# Designing a minibinder for a CopG-family protein

A histidine sits near the end of a helix at this binding site, with leucines and acidic side chains around it. The target is a CopG-family ribbon-helix-helix protein from the Rhizobium/Agrobacterium group, and the binder is a 78-residue minibinder. All structures and outcomes here are computed, and none is measured.

Target: MHLAENDNAATLTLVTNEETVARYRALRKQLDVESDAELVDLALEARDHSSLRTAANATQTKMATSLSLTLPRETLATLAEERMRTGKSYEETIREALRMLASLALSEPAFTAIELAS

Starting binder: SRILELVREILREIDGLSEEEIEEGLARRLREAARAADSPADEASVRWLAFVYQSFVNTRDVNGTKFLLRKLAEKIAR

Here is the predicted structure of the unmutated complex.
Amino acid sequence: MHLAENDNAATLTLVTNEETVARYRALRKQLDVESDAELVDLALEARDHSSLRTAANATQTKMATSLSLTLPRETLATLAEERMRTGKSYEETIREALRMLASLALSEPAFTAIELAS
Amino acid sequence: SRILELVREILREIDGLSEEEIEEGLARRLREAARAADSPADEASVRWLAFVYQSFVNTRDVNGTKFLLRKLAEKIAR
Repeated sequence: MHLAENDNAATLTLVTNEETVARYRALRKQLDVESDAELVDLALEARDHSSLRTAANATQTKMATSLSLTLPRETLATLAEERMRTGKSYEETIREALRMLASLALSEPAFTAIELAS
Repeated sequence: SRILELVREILREIDGLSEEEIEEGLARRLREAARAADSPADEASVRWLAFVYQSFVNTRDVNGTKFLLRKLAEKIAR
């Protein structure tokens, strides 16, 4: 984890898997969010409001891909509190939150495009 | 805005609807939103609402659907 910071925000560099980076980029585009903070905060909040149970995927890919996020102090404090409470790293917490949000927000668009046209 | 009102309508009634009624109400309002959209911001809102619809179809997660609708309403209202 590498921090480059000013008084109100820092850049968090996570080493994660390709799936998480792809999810991040797809969610960024799909939800039209304006900042890393907006997406991360949305993902963290989604965990509290979803009835979905994320089943553990048996297959894990290599943790070799970097994702850099510029996050405000408040978001970093939330991650730190989660780390103290759960023992999970920032990468793990964000990865799981993005997966939960993706299960809600990223869907095959085939129904929507056809139905709108009719 | 028209799309904001459509989102608020479903939020007001969703707790009293069956899953079938929620799906139908989302689909109807998505079509109405698409017809009403007349700006890039409106088009982005329609895309978001489409994913809320798709999410509900796939998950039947009423709480997750409400969460996404509330966040969409907040985003439009900004």

Mutations are always in the binder. Each mutant is compared with the baseline, the best design so far.

## R31K + F67Y

Binder Arg31, in helix 2, grazes target Leu116, while Phe67, in helix 4, rests against target Leu42, Glu45, Ala46 and His49. What would you expect R31K + F67Y to do to binding?

Probably weaken it. The mutant has no reliable predicted pose. Tyrosine's hydroxyl may fit poorly where the plain ring sits, though R31K could contribute.

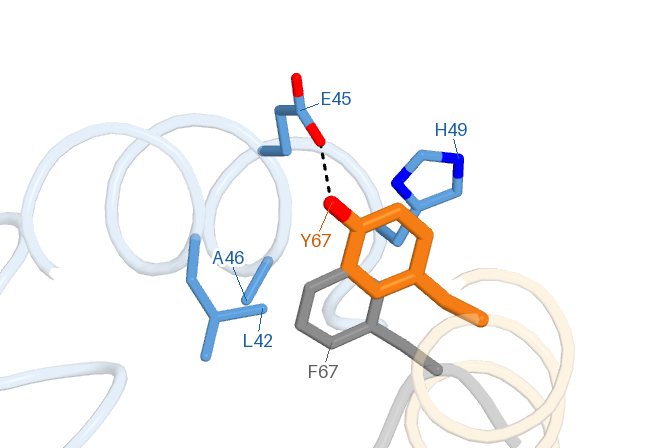
F67Y beside target Leu42, Glu45, Ala46 and His49, with the old side chain gray, the new one orange and the target blue. In every panel, a dashed line is a polar contact in that particular model; the text follows the consensus of the predictions, so the two can differ.

## S55E + R78K

Binder Ser55, in helix 3, touches target Leu104 and hydrogen-bonds to its backbone. Terminal Arg78 forms a salt bridge with target Glu38. Is predicted binding lower or higher after S55E + R78K?

Much lower, with no clear placement. Lysine keeps the positive charge, so the likelier problem is a larger, charged glutamate against Leu104.

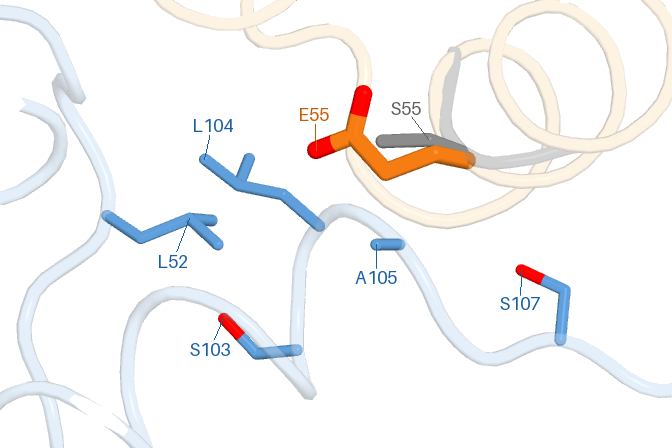
S55E, overlaid on the baseline pose, near target Leu52, Leu104 and Ala105.

## Y53F + F67Y

Binder Tyr53, in helix 3, has no lasting target contact, while Phe67 lies against the target's His49 helix. Any binding benefit from Y53F + F67Y?

None; it is a predicted liability, and the pose is uncertain. Both mutants carrying F67Y fare worse, which casts suspicion on the added hydroxyl without isolating it.

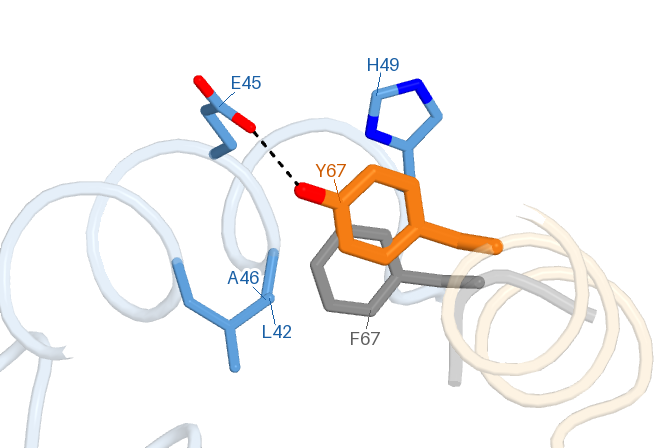
F67Y with target Leu42, Glu45, Ala46 and His49.

## Y53F + D61W

Binder loop residue Asp61 hydrogen-bonds with the target's Ser50–Leu52 loop, while Tyr53 is off the interface. Does Y53F + D61W compromise binding?

Yes, it is predicted to, and no dependable pose emerges. A bulky indole probably cannot replace a small carboxylate that accepts bonds from serine hydroxyls and backbone amides.

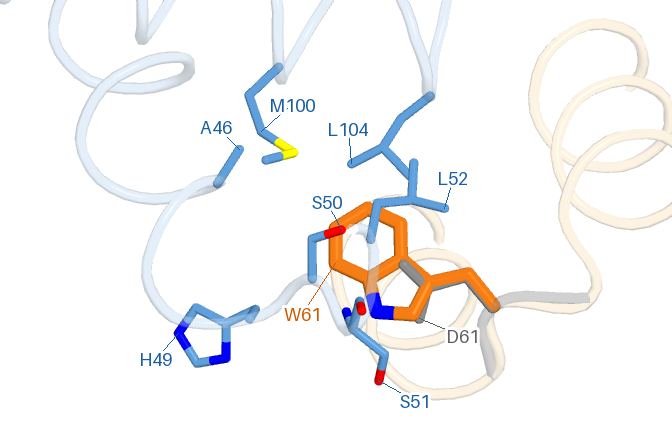
D61W, overlaid on the baseline pose, near target His49, Ser50, Ser51 and Leu52.

## G16S + W48R

Binder Gly16, in helix 1, has no regular target contact. Trp48, in helix 3, leans on target Leu31. What should G16S + W48R do to binding?

Probably nothing, so the baseline stays. Binder Arg48 forms a salt bridge with target Glu38, and Arg47 with Asp32, while Gln54 leaves target Ser107. The new charge pairs may offset the lost hydrophobic contact.

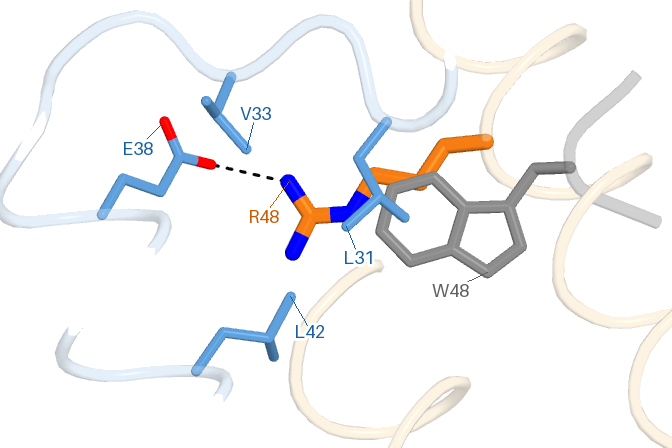
W48R among target Leu31, Val33, Glu38 and Leu42.

## A44N + F67T

In helix 3, binder Ala44 touches target Asp32, and in helix 4, Phe67 covers target Leu42 and Ala46. Is predicted binding lower or higher after A44N + F67T?

Far lower, with no settled pose. Threonine is probably too short to cover that surface, and asparagine may crowd Asp32.

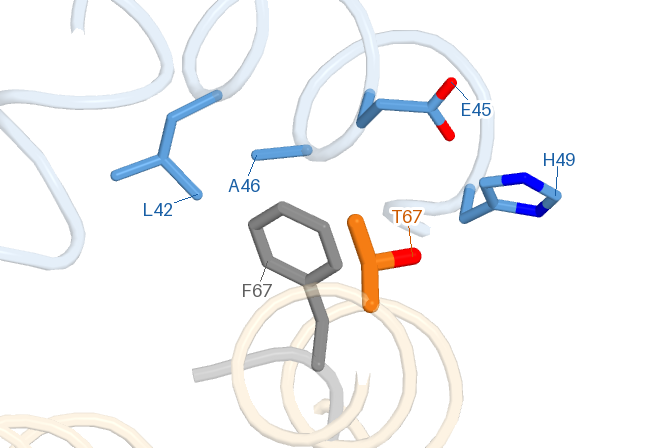
F67T facing target Leu42, Glu45, Ala46 and His49.

## F67R + L68F

Binder Phe67 meets the target's His49 helix, and neighboring Leu68 meets target Leu104. Any benefit from F67R + L68F?

None; the predicted harm is large and the placement unresolved. Arginine could in principle pair with target Glu45, but probably covers the nonpolar surface poorly. Phe68 may also be too bulky.

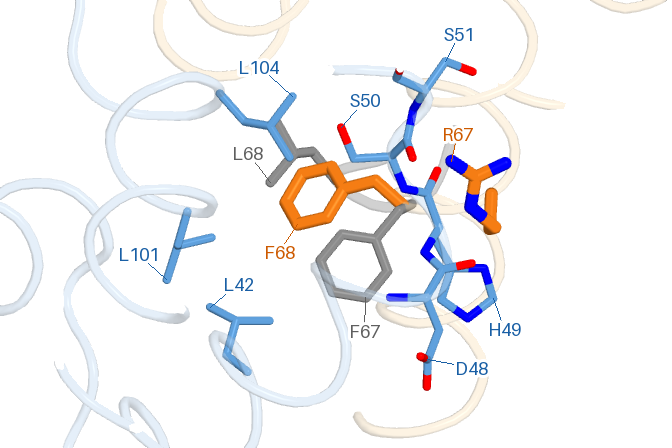
F67R + L68F, overlaid on the baseline pose, near target Leu42, His49, Leu101 and Leu104.

## G16S + F51Y

Binder Phe51, in helix 3, contacts target Gln30 and Ala105, while Gly16 is off the interface. Does G16S + F51Y compromise binding?

No, it is predicted to roughly match the baseline, which stays. Tyr51 keeps Gln30 and trades Ala105 for Pro109. Binder Leu30 and Gln54 gain contacts along target Pro109–Phe111, while Ser55 and Asp61 lose some of theirs. These shifts seem to cancel.

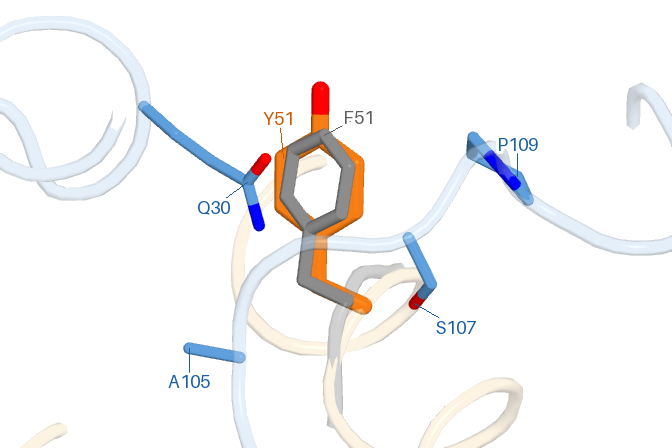
F51Y with target Gln30, Ala105, Ser107 and Pro109.

## W48Y + V52I

Binder Trp48 rests on target Leu31, and Val52, a helical turn away, makes no consistent target contact. What would you expect from W48Y + V52I?

Probably stronger binding, and this becomes the baseline. Tyr48 keeps Leu31, and Ile52 stays off the target. Binder Phe51 now reaches target Leu27 and Leu101, and Arg47 gains a backbone hydrogen bond with Gln30, although Ser55 loses its bond to Leu104. Together the mutations may seat helix 3 more snugly among the leucines.

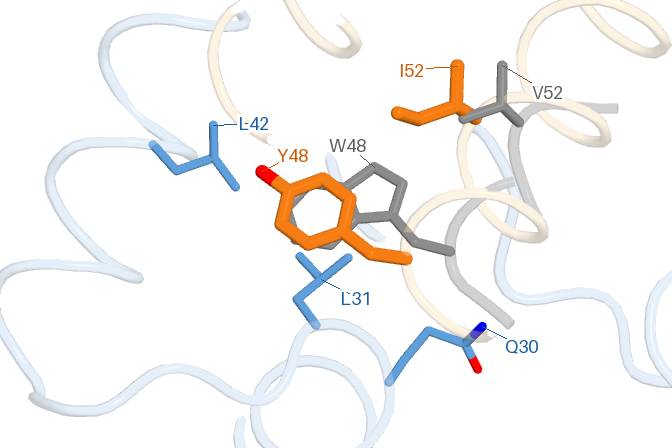
W48Y + V52I near target Gln30, Leu31 and Leu42.

## S55F + F67N

Binder Ser55 touches target Leu104, and Phe67 still lies against Leu42 and His49. Is predicted binding lower or higher after S55F + F67N?

Much lower, and the pose is undetermined. Small, polar asparagine probably leaves the nonpolar patch uncovered, while phenylalanine may not fit serine's space.

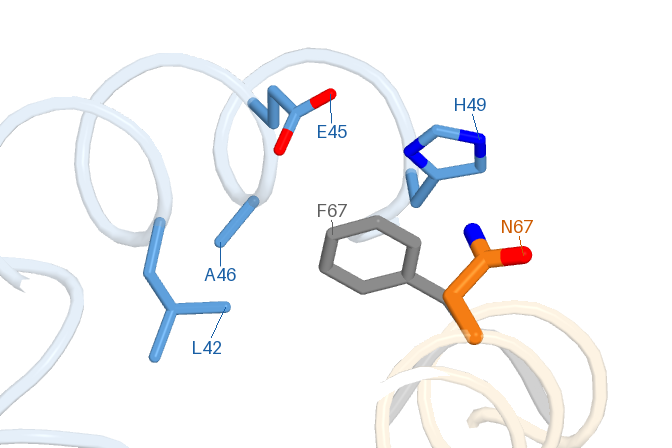
F67N, overlaid on the baseline pose, beside target Leu42, Glu45, Ala46 and His49.

## F67K + K75R

Along helix 4, binder Phe67 meets target Leu42, while Lys75 bonds to target Asp32's backbone and pairs with Glu38. Any benefit from F67K + K75R?

None; it is a major predicted liability, without a trustworthy pose. K75R preserves the charge, so losing the ring is the likelier cause.

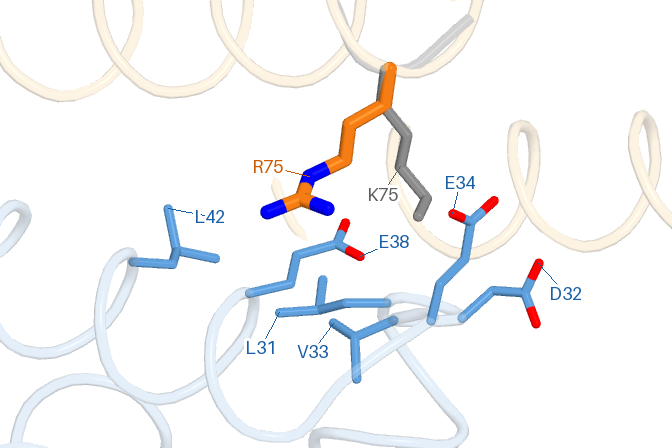
K75R, overlaid on the baseline pose, near target Asp32, Glu34 and Glu38.

## A50I + K71Y

Binder Ala50, in helix 3, has no stable target contact. Lys71, in helix 4, lies along target Leu42 and pairs with Glu45. Does A50I + K71Y compromise binding?

Yes, severely in the prediction, which finds no clear pose. Lysine offers both a nonpolar stem and a charged tip, and tyrosine cannot supply the charge. Ile50's share is unknown.

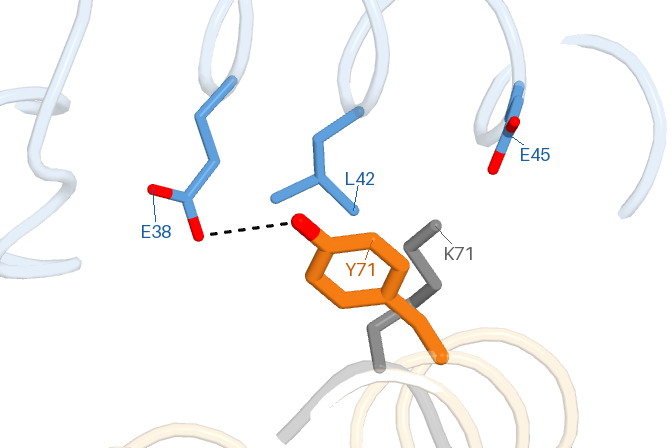
K71Y beside target Glu38, Leu42 and Glu45.

## S55F + K75Y

Binder Ser55 sits against target Leu104, and Lys75 engages Asp32 and Glu38. What should S55F + K75Y do to binding?

Probably weaken it greatly. No reliable pose is predicted. Tyrosine removes a positive charge from an acidic patch, and Phe55 may again be too large.

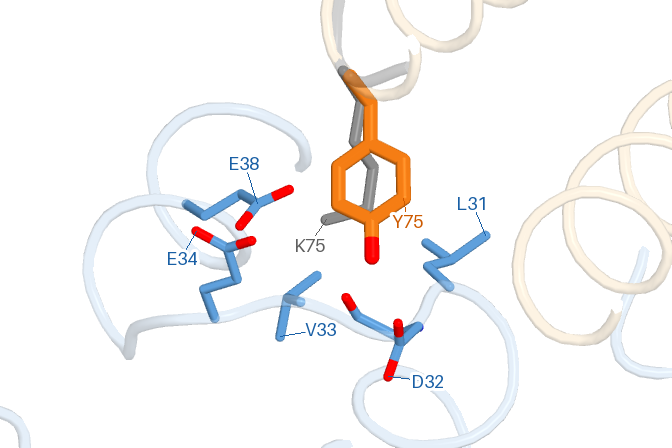
K75Y, overlaid on the baseline pose, near target Asp32, Glu34 and Glu38.

## R47E + F67T

Binder Arg47, in helix 3, has a backbone hydrogen bond with target Gln30, and Phe67 covers Leu42 and Ala46. Is predicted binding lower or higher after R47E + F67T?

Far lower, with the placement uncertain. Besides the loss of the ring, glutamate may be repelled by target Asp32.

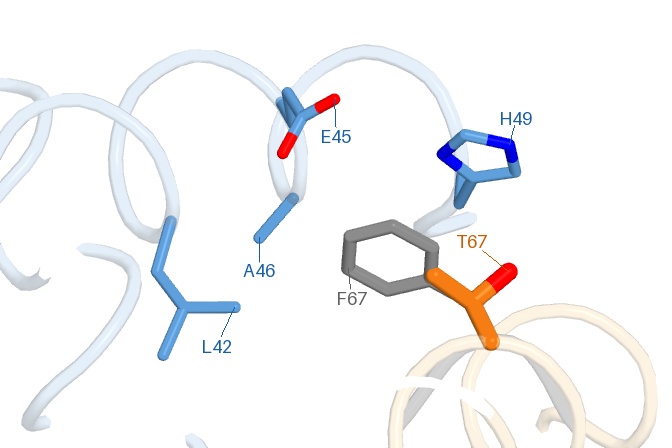
F67T, overlaid on the baseline pose, with target Leu42, Glu45, Ala46 and His49.

## R47Y + Y53F

Binder Arg47 bonds with target Gln30, while Tyr53 is off the interface. Any benefit from R47Y + Y53F?

None; predicted binding drops sharply and no pose is convincing. Arginine's charge may matter near Asp32, but every mutant carrying Y53F also fares worse, so the cause is ambiguous.

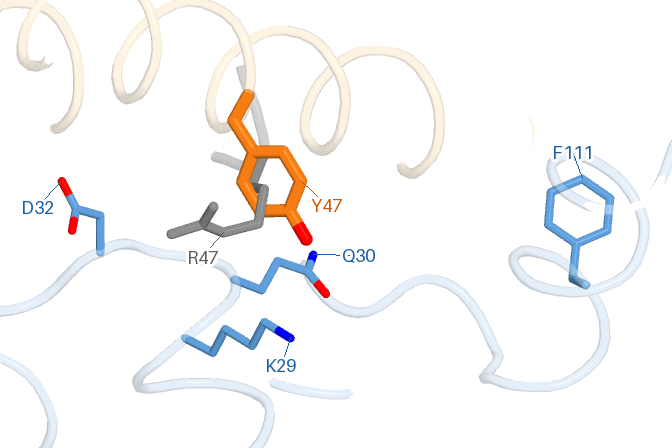
R47Y near target Lys29, Gln30, Asp32 and Phe111.

## Q54A + F67V

Binder Gln54, in helix 3, touches target Ala105, and Phe67 rests on the His49 helix. Does Q54A + F67V compromise binding?

Yes, heavily in the prediction, with no firm pose. Both side chains shrink. Valine is nonpolar, which suggests that position 67 needs size and shape too.

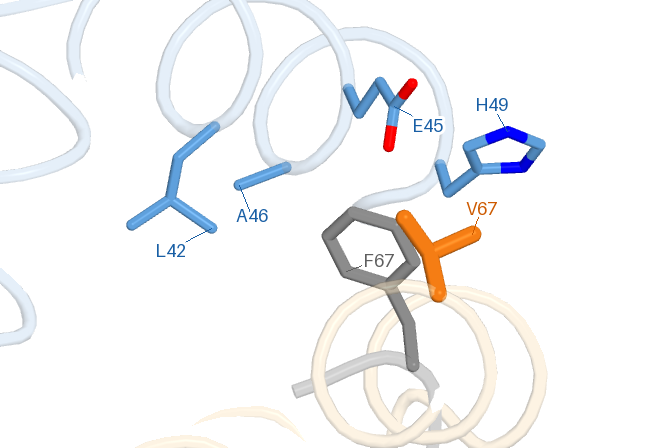
F67V facing target Leu42, Glu45, Ala46 and His49.

## A50E + G64L

Binder Ala50 has no lasting target contact, and Gly64, early in helix 4, only brushes target His49. What would you expect from A50E + G64L?

Probably stronger binding, and both are carried forward. Leu64 nestles against target Ala46, His49, Ser50 and Leu104, with a backbone hydrogen bond to His49, while Glu50 just grazes Gln30. Leucine likely fills space that glycine leaves empty and may steady the helix, though it is not tested alone.

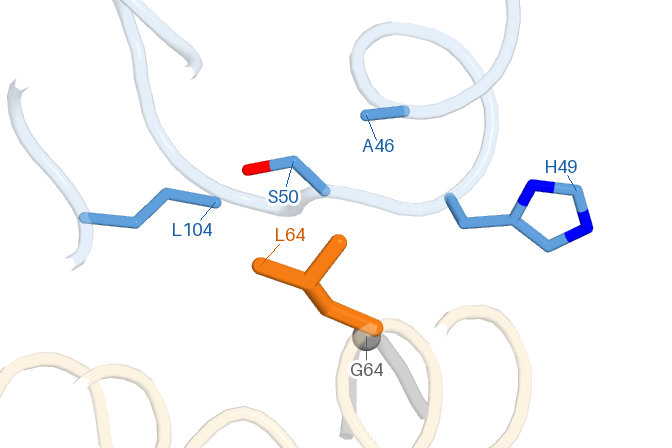
G64L among target Ala46, His49, Ser50 and Leu104.

## F51W + K75F

Binder Phe51 now sits among target Leu27, Gln30, Leu31, Leu101, Leu104 and Ala105, while Lys75 engages Asp32 and Glu38. Is predicted binding lower or higher after F51W + K75F?

Much lower. Trp51 gains target Phe111 but loses Leu27, Leu101 and Leu104, and Phe75 holds no contact. Binder Asp61 gains target Ser50, while Gln54 loses Ala105 and Leu64 its side-chain contact with His49. An oversized ring and a missing salt bridge could both contribute.

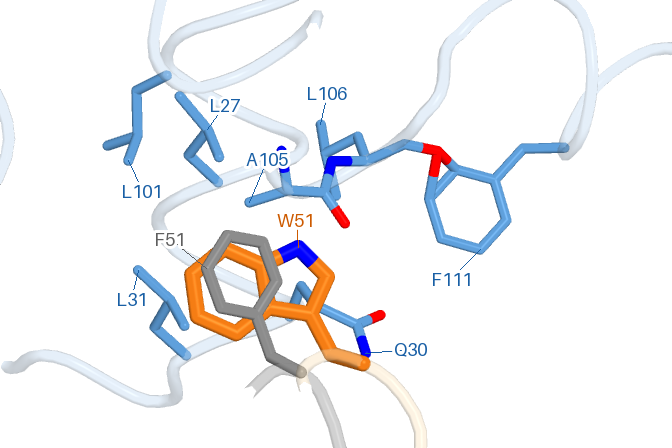
F51W near target Leu27, Leu31, Leu101 and Phe111.

## L6R + Y53H

Neither binder Leu6, in helix 1, nor Tyr53 makes regular contact with the target. Any benefit from L6R + Y53H?

Yes, a predicted benefit, and this becomes the baseline. Arg6 and His53 also stay off the target, so the contacts do not explain the gain.

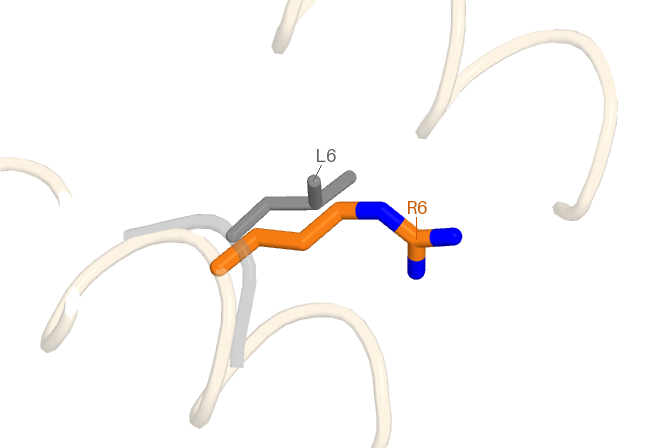
L6R, with no target residue close enough to draw.

## What does this target want from a binder?

The best design carries L6R + W48Y + A50E + V52I + Y53H + G64L. It is predicted to bind far better than the start, with a confidently modelled interface.

Final binder: SRILERVREILREIDGLSEEEIEEGLARRLREAARAADSPADEASVRYLEFIHQSFVNTRDVNLTKFLLRKLAEKIAR

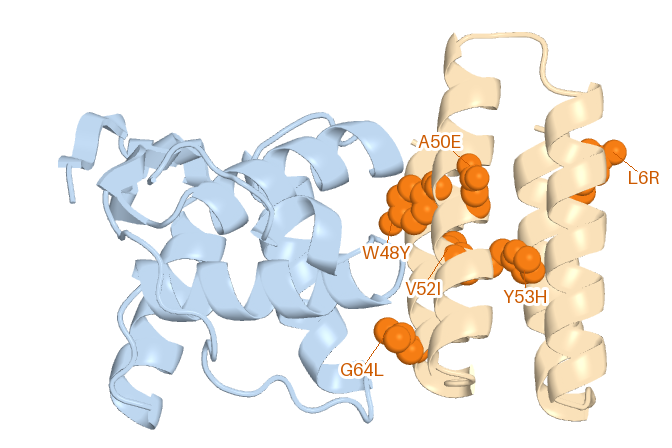
The final complex, with the target pale blue, the binder pale orange and the changed side chains as orange spheres.

The predictions favor a nonpolar center on binder helices 3 and 4. Phe51 sits among the target's leucines, Tyr48 covers Leu31, Leu64 lies between His49 and Leu104, and Phe67 covers Leu42 and Ala46. Around it they favor complementary polar groups: binder Arg47 for target Asp32, Lys71 for Glu45, Lys75 for Glu38 and Asp61 for the Ser51 loop.

They disfavor mutants that replace Phe67, enlarge Ser55, put tryptophan at 51 or 61, or remove the positive charge at 47, 71 or 75. Because mutations always come in pairs, each single-position preference is an inference. It is best supported for Phe67, where every replacement tried accompanies weaker predicted binding.